Biochemist: A proline on a strand of the cadherin domain of human Protocadherin Fat 4 lies against a nanobody's CDR2 loop, with CDR3 alongside.

The target sequence is: GSSHYQAGVPEDAVVGSSVLQVAAADADEGTNADIRYRLQDEGTPFQMDPETGLITVREPLDFEARRQYSLTVQAMDRGVPSLTGRAEALIQLLDVNDNDPVV

The starting nanobody is: AVQLQASGGGFVQPGGSLRLSCAASGFTSSDYSMGWFRQAPGKEREFVSAILWRYGFTYYADSVKGRFTISRDNSKNTVYLQMNSLRAEDTATYYCAANENFASITTLEDQYDYWGQGTQVTVSS

Co-folded model of the target and the binder:
């Protein structure tokens, strides 16, 4: 996995849409501990699956309200509780140009 | 399974132009992106450009912005990379890549699940 992730997401992406897949560097160790992921940031329209590291949209996005989010992801080794990893995810919202009512 | 076929590489003088194509098949969702990465000998593969298929949003690496244009043809499931004002540092193997079931564009190669064979672009006098 990377320590820095970047993605652009359309502001009209629906709740539940997948945005980024985060993976800890040790995630492939088959005989070692399970990795649990946590998004440290609060109040953002994103959420993270603690088992998979998948970041998804949690609430409707609004480019006019906020254009980008810098999120901190923590990966914890459940078999060795003192070990943790960290990554940053920069998510930029993409403006949907045609917001006019449909004729 | 998704398959990607890149083509259009060749030899060109500095300042010249080439157009790459990447034909795709096997997608099961309309929520995907396609893009281009390149790798010069002895260097790591780097992001060039991508397009988010549903809306046509595009993104470019700073090194190619203003010179390269990515576009799509929905009827042919094909992405094009128009490369203008080519420089010696653009010499590389160019790879088409895609991800599926994501509503995002990313510059990180590990986020792309599908890769085509490379096509060589050589820019020299």
């Amino acid at each position: 996995g990377s320590s820095h992730y970047q993605a652009g997401v359309p502001e009209d992406a629906v709740v539940g849409s997948s945005v980024l897949q985060v993976a800890a560097a040790d995630a492939d160790e088959g005989t070692n501990a399970d990795i649990r992921y946590r998004l440290q940031d609060e109040g953002t329209p994103f959420q993270m699956d603690p088992e998979t590291g998948l970041i998804t949209v949690r609430e409707p996005l609004d480019f006019e309200a906020r254009r980008q989010y810098s999120l901190t992801v923590q990966a914890m080794d459940r078999g060795v509780p003192s070990l943790t990893g960290r990554a940053e995810a920069l998510i930029q919202l993409l403006d949907v140009n045609d917001n006019d009512p449909v004729v | 399974a998704v398959q990607l076929q890149a083509s259009g590489g060749g030899f060109v003088q500095p300042g010249g132009s080439l157009r790459l194509s990447c034909a795709a098949s096997g997608f099961t969702s309309s929520d995907y992106s396609m893009g281009w990465f390149r790798q010069a000998p002895g260097k790591e593969r780097e992001f060039v450009s991508a397009i988010l298929w549903r809306y046509g949003f595009t993104y470019y690496a700073d090194s190619v912005k203003g010179r390269f244009t990515i576009s799509r043809d929905n009827s042919k499931n094909t992405v094009y990379l128009q490369m203008n004002s080519l420089r010696a540092e653009d010499t590389a193997t160019y790879y088409c890549a895609a991800n599926e079931n994501f509503a995002s564009i990313t510059t990180l190669e590990d986020q792309y699940d599908y890769w085509g064979q490379g096509t060589q672009v050589t820019v020299s006098s």

How should I read the comparisons?

Structural biologist: All structures and outcomes here come from computation, not measurement. Each variant is compared with the template, the best design so far. Numbering is sequential along each chain, not by an antibody scheme.

Biochemist: In CDR3, Gln111 touches target Tyr5 and Leu20 and hydrogen-bonds to the Gln21 backbone. What does Gln111Trp do?

Structural biologist: Predicted affinity falls sharply. The nanobody cannot be placed reliably, so I can only infer that the bulky indole fits poorly where a slim amide reaches the backbone.

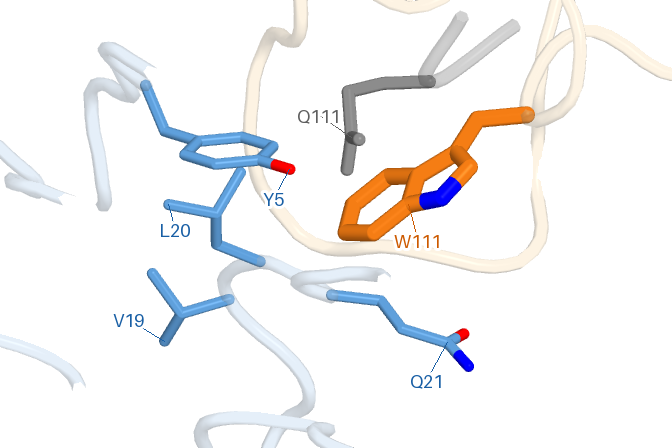
Gln111Trp, with the old side chain gray, the new one orange, and target Tyr5, Leu20 and Gln21 blue. Here and below, any dashes link polar atoms that lie close in one sampled model; the discussion ignores those that don't recur across predictions.

Biochemist: And Phe57Gly with Ser104Ala? In CDR2, Phe57 covers target Pro10, Leu94, Asp95 and Val96; in CDR3, Ser104 touches target Val19 and bonds to its backbone.

Structural biologist: That variant scores below the template, with no dependable binding geometry. Losing the ring, the hydroxyl or both could be responsible.

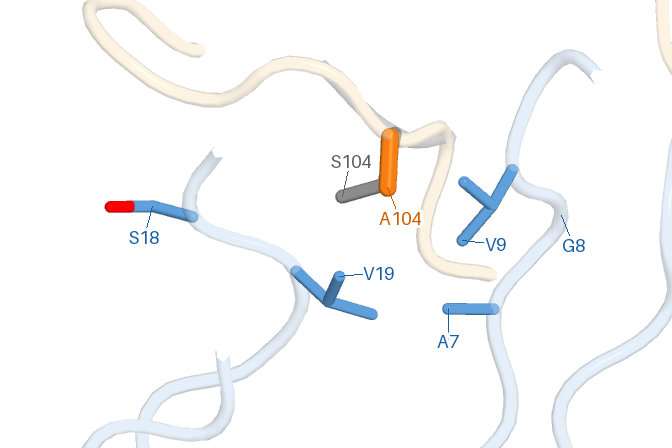
Ser104Ala beside target Val9, Ser18 and Val19.

Biochemist: Suppose that ring changes through Phe57Tyr, together with Asn101Arg in CDR3, where the asparagine just grazes target Ser18.

Structural biologist: The pair is predicted to bind better and becomes the template. Tyr57 keeps most of the ring's packing and hydrogen-bonds to target Asp12, while Arg101 only brushes the surface. Binder Tyr59 gains a bond to target Gln92 and binder Arg72 meets target Val102, though binder Tyr55 and Thr106 lose contacts. The new hydroxyl plausibly helps, but this variant cannot separate the mutations.

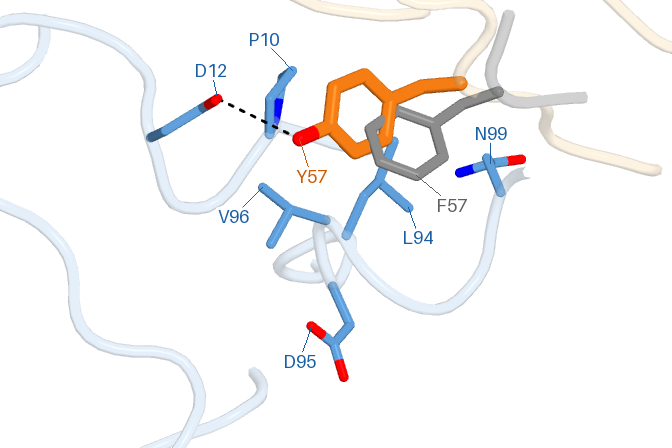
Phe57Tyr among target Pro10, Asp12, Leu94 and Val96.

Biochemist: What about Arg54Lys with Ile105Glu? Arg54 in CDR2 has no lasting contact, and Ile105 in CDR3 pairs backbone to backbone with target Gly8.

Structural biologist: This is expected to be a much weaker binder, and its placement is uncertain. A charge beside the paired backbones may be costly, though I cannot exclude Arg54Lys.

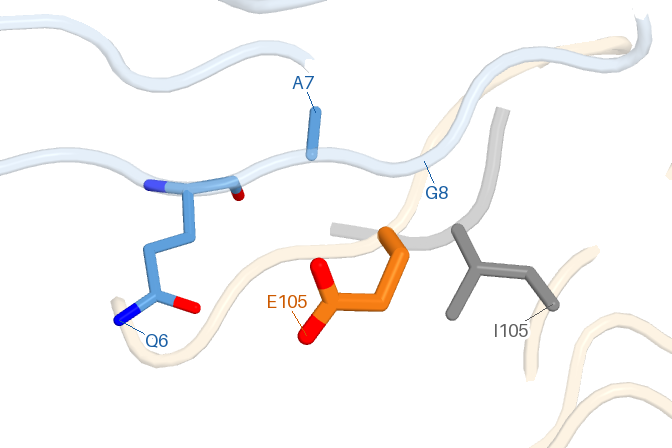
Ile105Glu near target Gln6, Ala7 and Gly8.

Biochemist: And Ile105Val alone, at that same backbone pairing?

Structural biologist: It is predicted to bind worse. The bond to target Gly8 survives, while binder Thr58 loses one to target Asn99. The local contacts do not explain the preference for isoleucine.

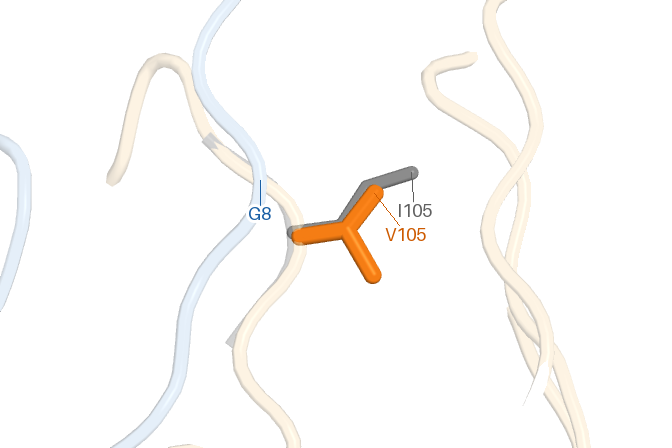
Ile105Val opposite target Gly8.

Biochemist: Thr58 in CDR2 bonds to target Asn99 through both backbone and side chain. How does Thr58Asp fare?

Structural biologist: It scores about level, so the template stays. Asp58 loses those bonds and merely skims target Leu94, suggesting that they contribute little.

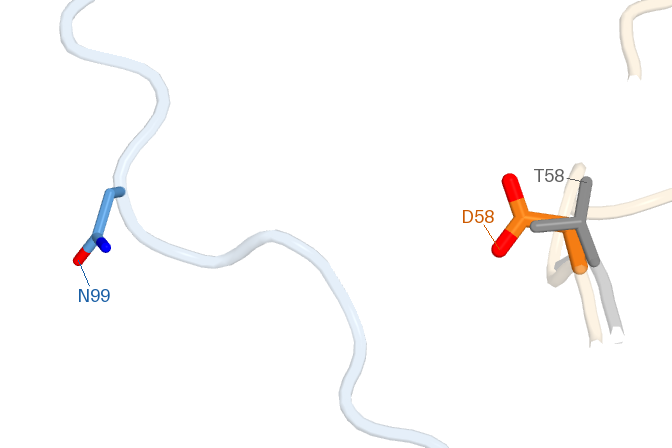
Thr58Asp beside target Asn99.

Biochemist: In CDR3, Leu108 rests on target Tyr5, and Gln111 bonds to the target's Gln21 backbone. What of Leu108Trp with Gln111Asn?

Structural biologist: Predicted affinity is essentially unchanged, and neither mutation is kept. Trp108 touches target Gly1 as well as Tyr5, and Asn111 preserves the backbone bond. Binder Arg101 gains a hydrogen bond while Tyr57 and Thr58 lose bonding, so the changes may cancel.

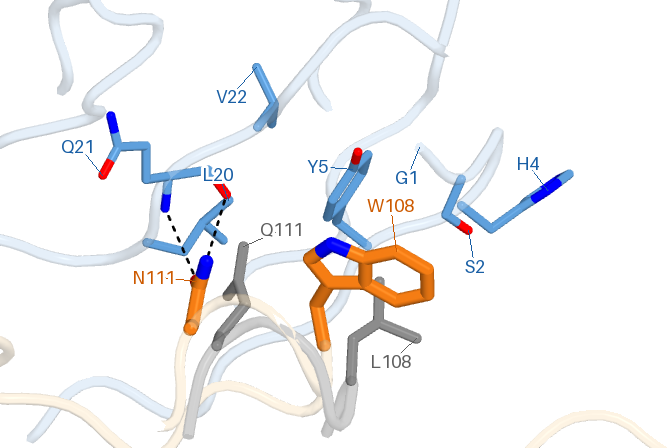
Leu108Trp and Gln111Asn with target Gly1, Tyr5 and Gln21.

Biochemist: Binder Ser104 now nestles against target Val9 and Val19, still bonding to the latter's backbone. What happens with Ser104Met?

Structural biologist: The variant scores far below the template and yields no trustworthy complex. Methionine lacks the hydroxyl and is probably too long for that space.

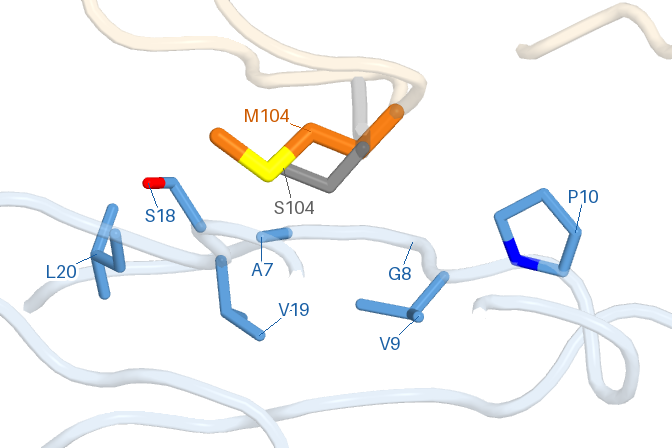
Ser104Met among target Val9, Val19 and Leu20.

Biochemist: Its neighbor Ala103 pairs with the backbone of target Ser18. And Ala103Leu?

Structural biologist: It is predicted to bind much worse, although the pairing persists and leucine reaches target Ser17. Crowding is possible, but the contacts offer no clear explanation.

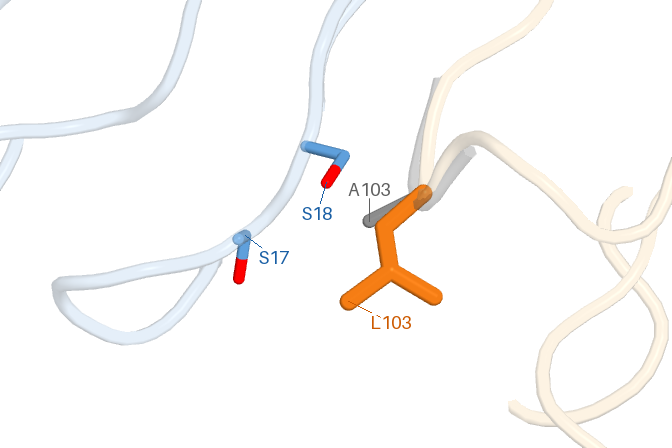
Ala103Leu next to target Ser17 and Ser18.

Biochemist: Phe102 in CDR3 lies across target Ser18, Val19, Leu20 and Gln21. What does Phe102Arg give?

Structural biologist: A large fall in predicted affinity. Arginine retains only Ser18, and binder Ser104 and Thr106 lose packing too. The flat, nonpolar ring probably seats this stretch of loop in a way a flexible, charged chain cannot.

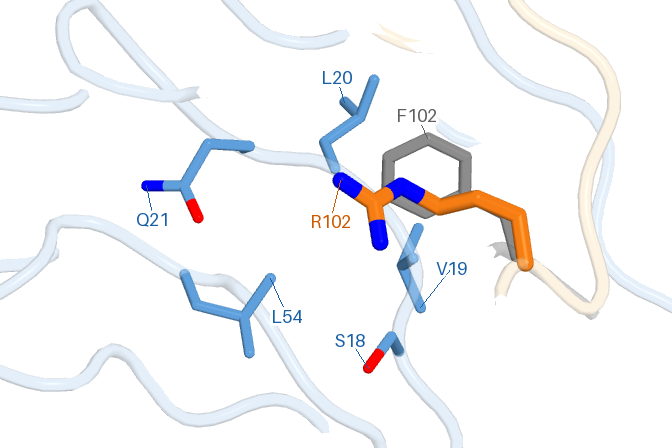
Phe102Arg against target Ser18 through Gln21 and Leu54.

Biochemist: Thr107 in CDR3 touches target Gln6, bonding to its backbone through both main chain and hydroxyl. How about Thr107Leu?

Structural biologist: Predicted affinity rises, and Leu107 joins the template. The backbone pairing and packing remain, so the hydroxyl appears dispensable. Leucine may cover the nonpolar part of Gln6 better.

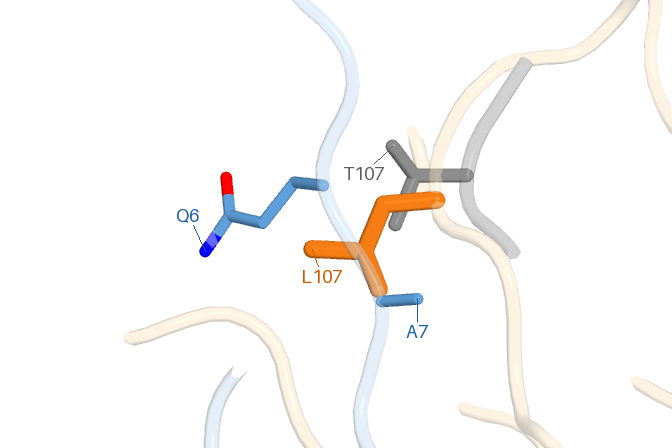
Thr107Leu alongside target Gln6 and Ala7.

Biochemist: Binder Tyr57 contacts target Pro10, Leu94 and Val96 and bonds to Asp12. What does Tyr57Lys do?

Structural biologist: That is expected to be a weaker binder. Lysine bonds to the backbones of target Asp95 and Val96 but leaves Pro10, Asp12 and Leu94. Those new bonds apparently cannot replace what tyrosine supplies.

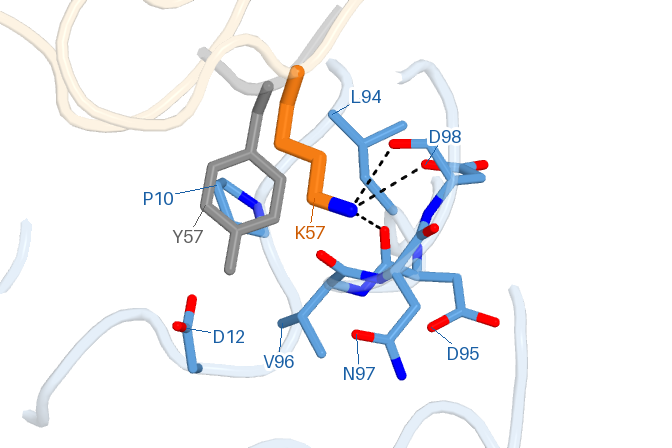
Tyr57Lys near target Pro10, Asp12, Asp95 and Val96.

Biochemist: And Tyr57Phe, returning to the starting residue on that patch?

Structural biologist: It scores below the template. The ring still covers target Pro10, Leu94 and Val96, but the Asp12 bond disappears, and binder Tyr59 loses contact with target Leu94. This isolates the hydroxyl and supports its contribution to the earlier double mutation.

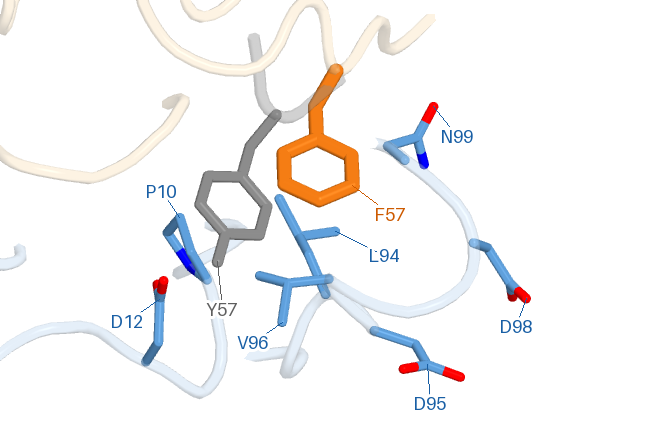
Tyr57Phe with target Pro10, Asp12, Leu94 and Val96.

Biochemist: In CDR2, Leu52 leans on target Pro10, while Thr58 now only grazes target Leu94, Asp98 and Asn99. What about Leu52Phe with Thr58Ser?

Structural biologist: Together they are predicted to bind far worse. Neither new residue holds a steady contact. Since position 58 tolerates aspartate, I suspect phenylalanine fits poorly at the proline, but neither mutation is isolated.

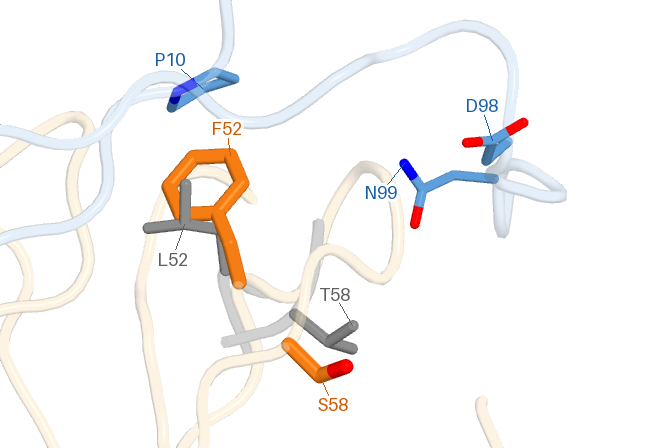
Leu52Phe and Thr58Ser with target Pro10, Asp98 and Asn99.

Biochemist: Binder Leu107 lies against target Gln6 and pairs with its backbone. What follows from Leu107Asp?

Structural biologist: Predicted affinity falls steeply. Aspartate hydrogen-bonds to Gln6, but the backbone pairing is lost, as are bonds from binder Tyr57 and Tyr59 to target Asp12 and Gln92. The carboxylate may pull the loop out of alignment.

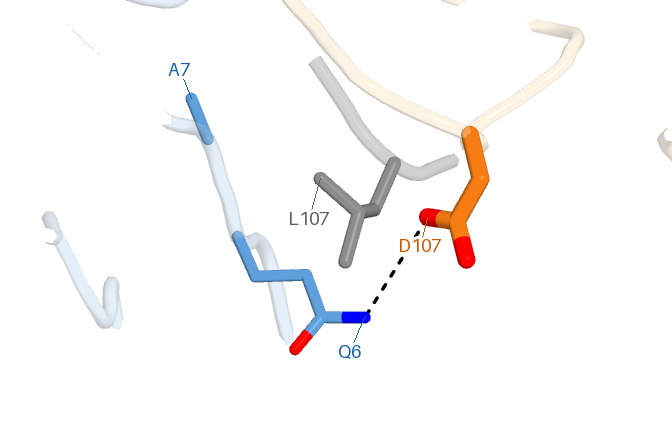
Leu107Asp beside target Gln6 and Ala7.

Biochemist: And Thr58Lys, where the binder's threonine makes only those glancing contacts?

Structural biologist: It is predicted to bind about equally well, and the template stands. Lys58 forms a salt bridge with target Asp100 and a backbone bond to Asn99. Competition from water may leave little net benefit.

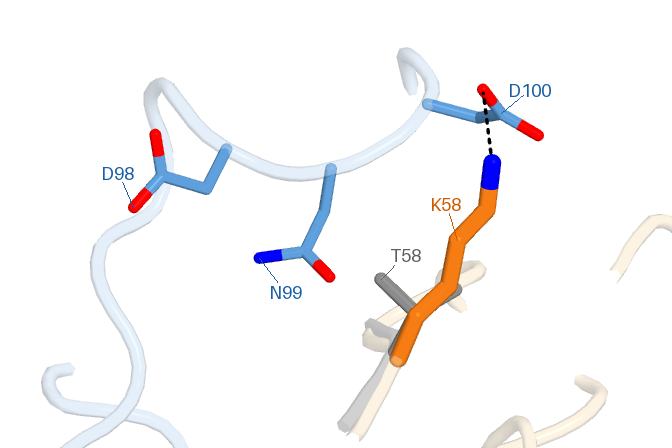
Thr58Lys near target Asp98, Asn99 and Asp100.

Biochemist: Thr106 in CDR3 sits against target Leu20. How does Thr106Val compare?

Structural biologist: It scores above the template and is kept. Valine touches the same leucine, with a methyl replacing the hydroxyl, which probably suits that nonpolar neighbor better.

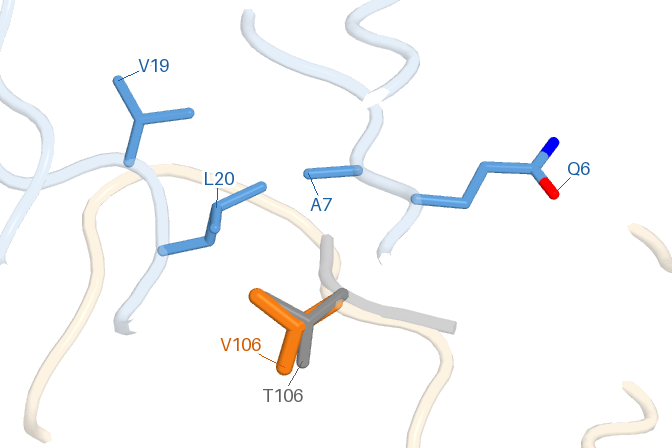
Thr106Val among target Gln6, Ala7, Val19 and Leu20.

Biochemist: Which design ranks highest overall?

Structural biologist: The one carrying Phe57Tyr, Asn101Arg, Thr106Val and Thr107Leu. It is predicted to bind far better than the start, with a confidently modelled interface.

Its sequence is: AVQLQASGGGFVQPGGSLRLSCAASGFTSSDYSMGWFRQAPGKEREFVSAILWRYGYTYYADSVKGRFTISRDNSKNTVYLQMNSLRAEDTATYYCAANERFASIVLLEDQYDYWGQGTQVTVSS

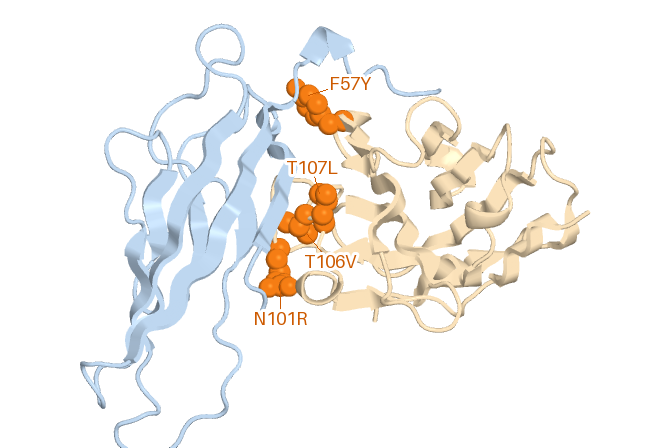
The whole final complex, with the target pale blue, the binder pale orange and side chains that differ from the start as orange spheres.

Biochemist: So what does this target want from a binder?

Structural biologist: The predictions favor a CDR3 whose backbone at 103, 105 and 107 pairs with target Ser18, Gly8 and Gln6. Along that loop they prefer phenylalanine at 102, small alanine and serine at 103 and 104, nonpolar isoleucine, valine and leucine at 105 to 107, and an amide at 111 reaching the target's Gln21 backbone.

In CDR2, they favor Leu52 and Tyr57 around target Pro10, with the tyrosine hydroxyl reaching Asp12, while binder Tyr59 bonds to target Gln6 and Gln92. Position 58 appears tolerant, and extra contacts there bring no predicted gain. The changes to avoid are added bulk at 103, 104, 111 and possibly 52, and charged replacements like those at 57, 102, 107 and probably 105.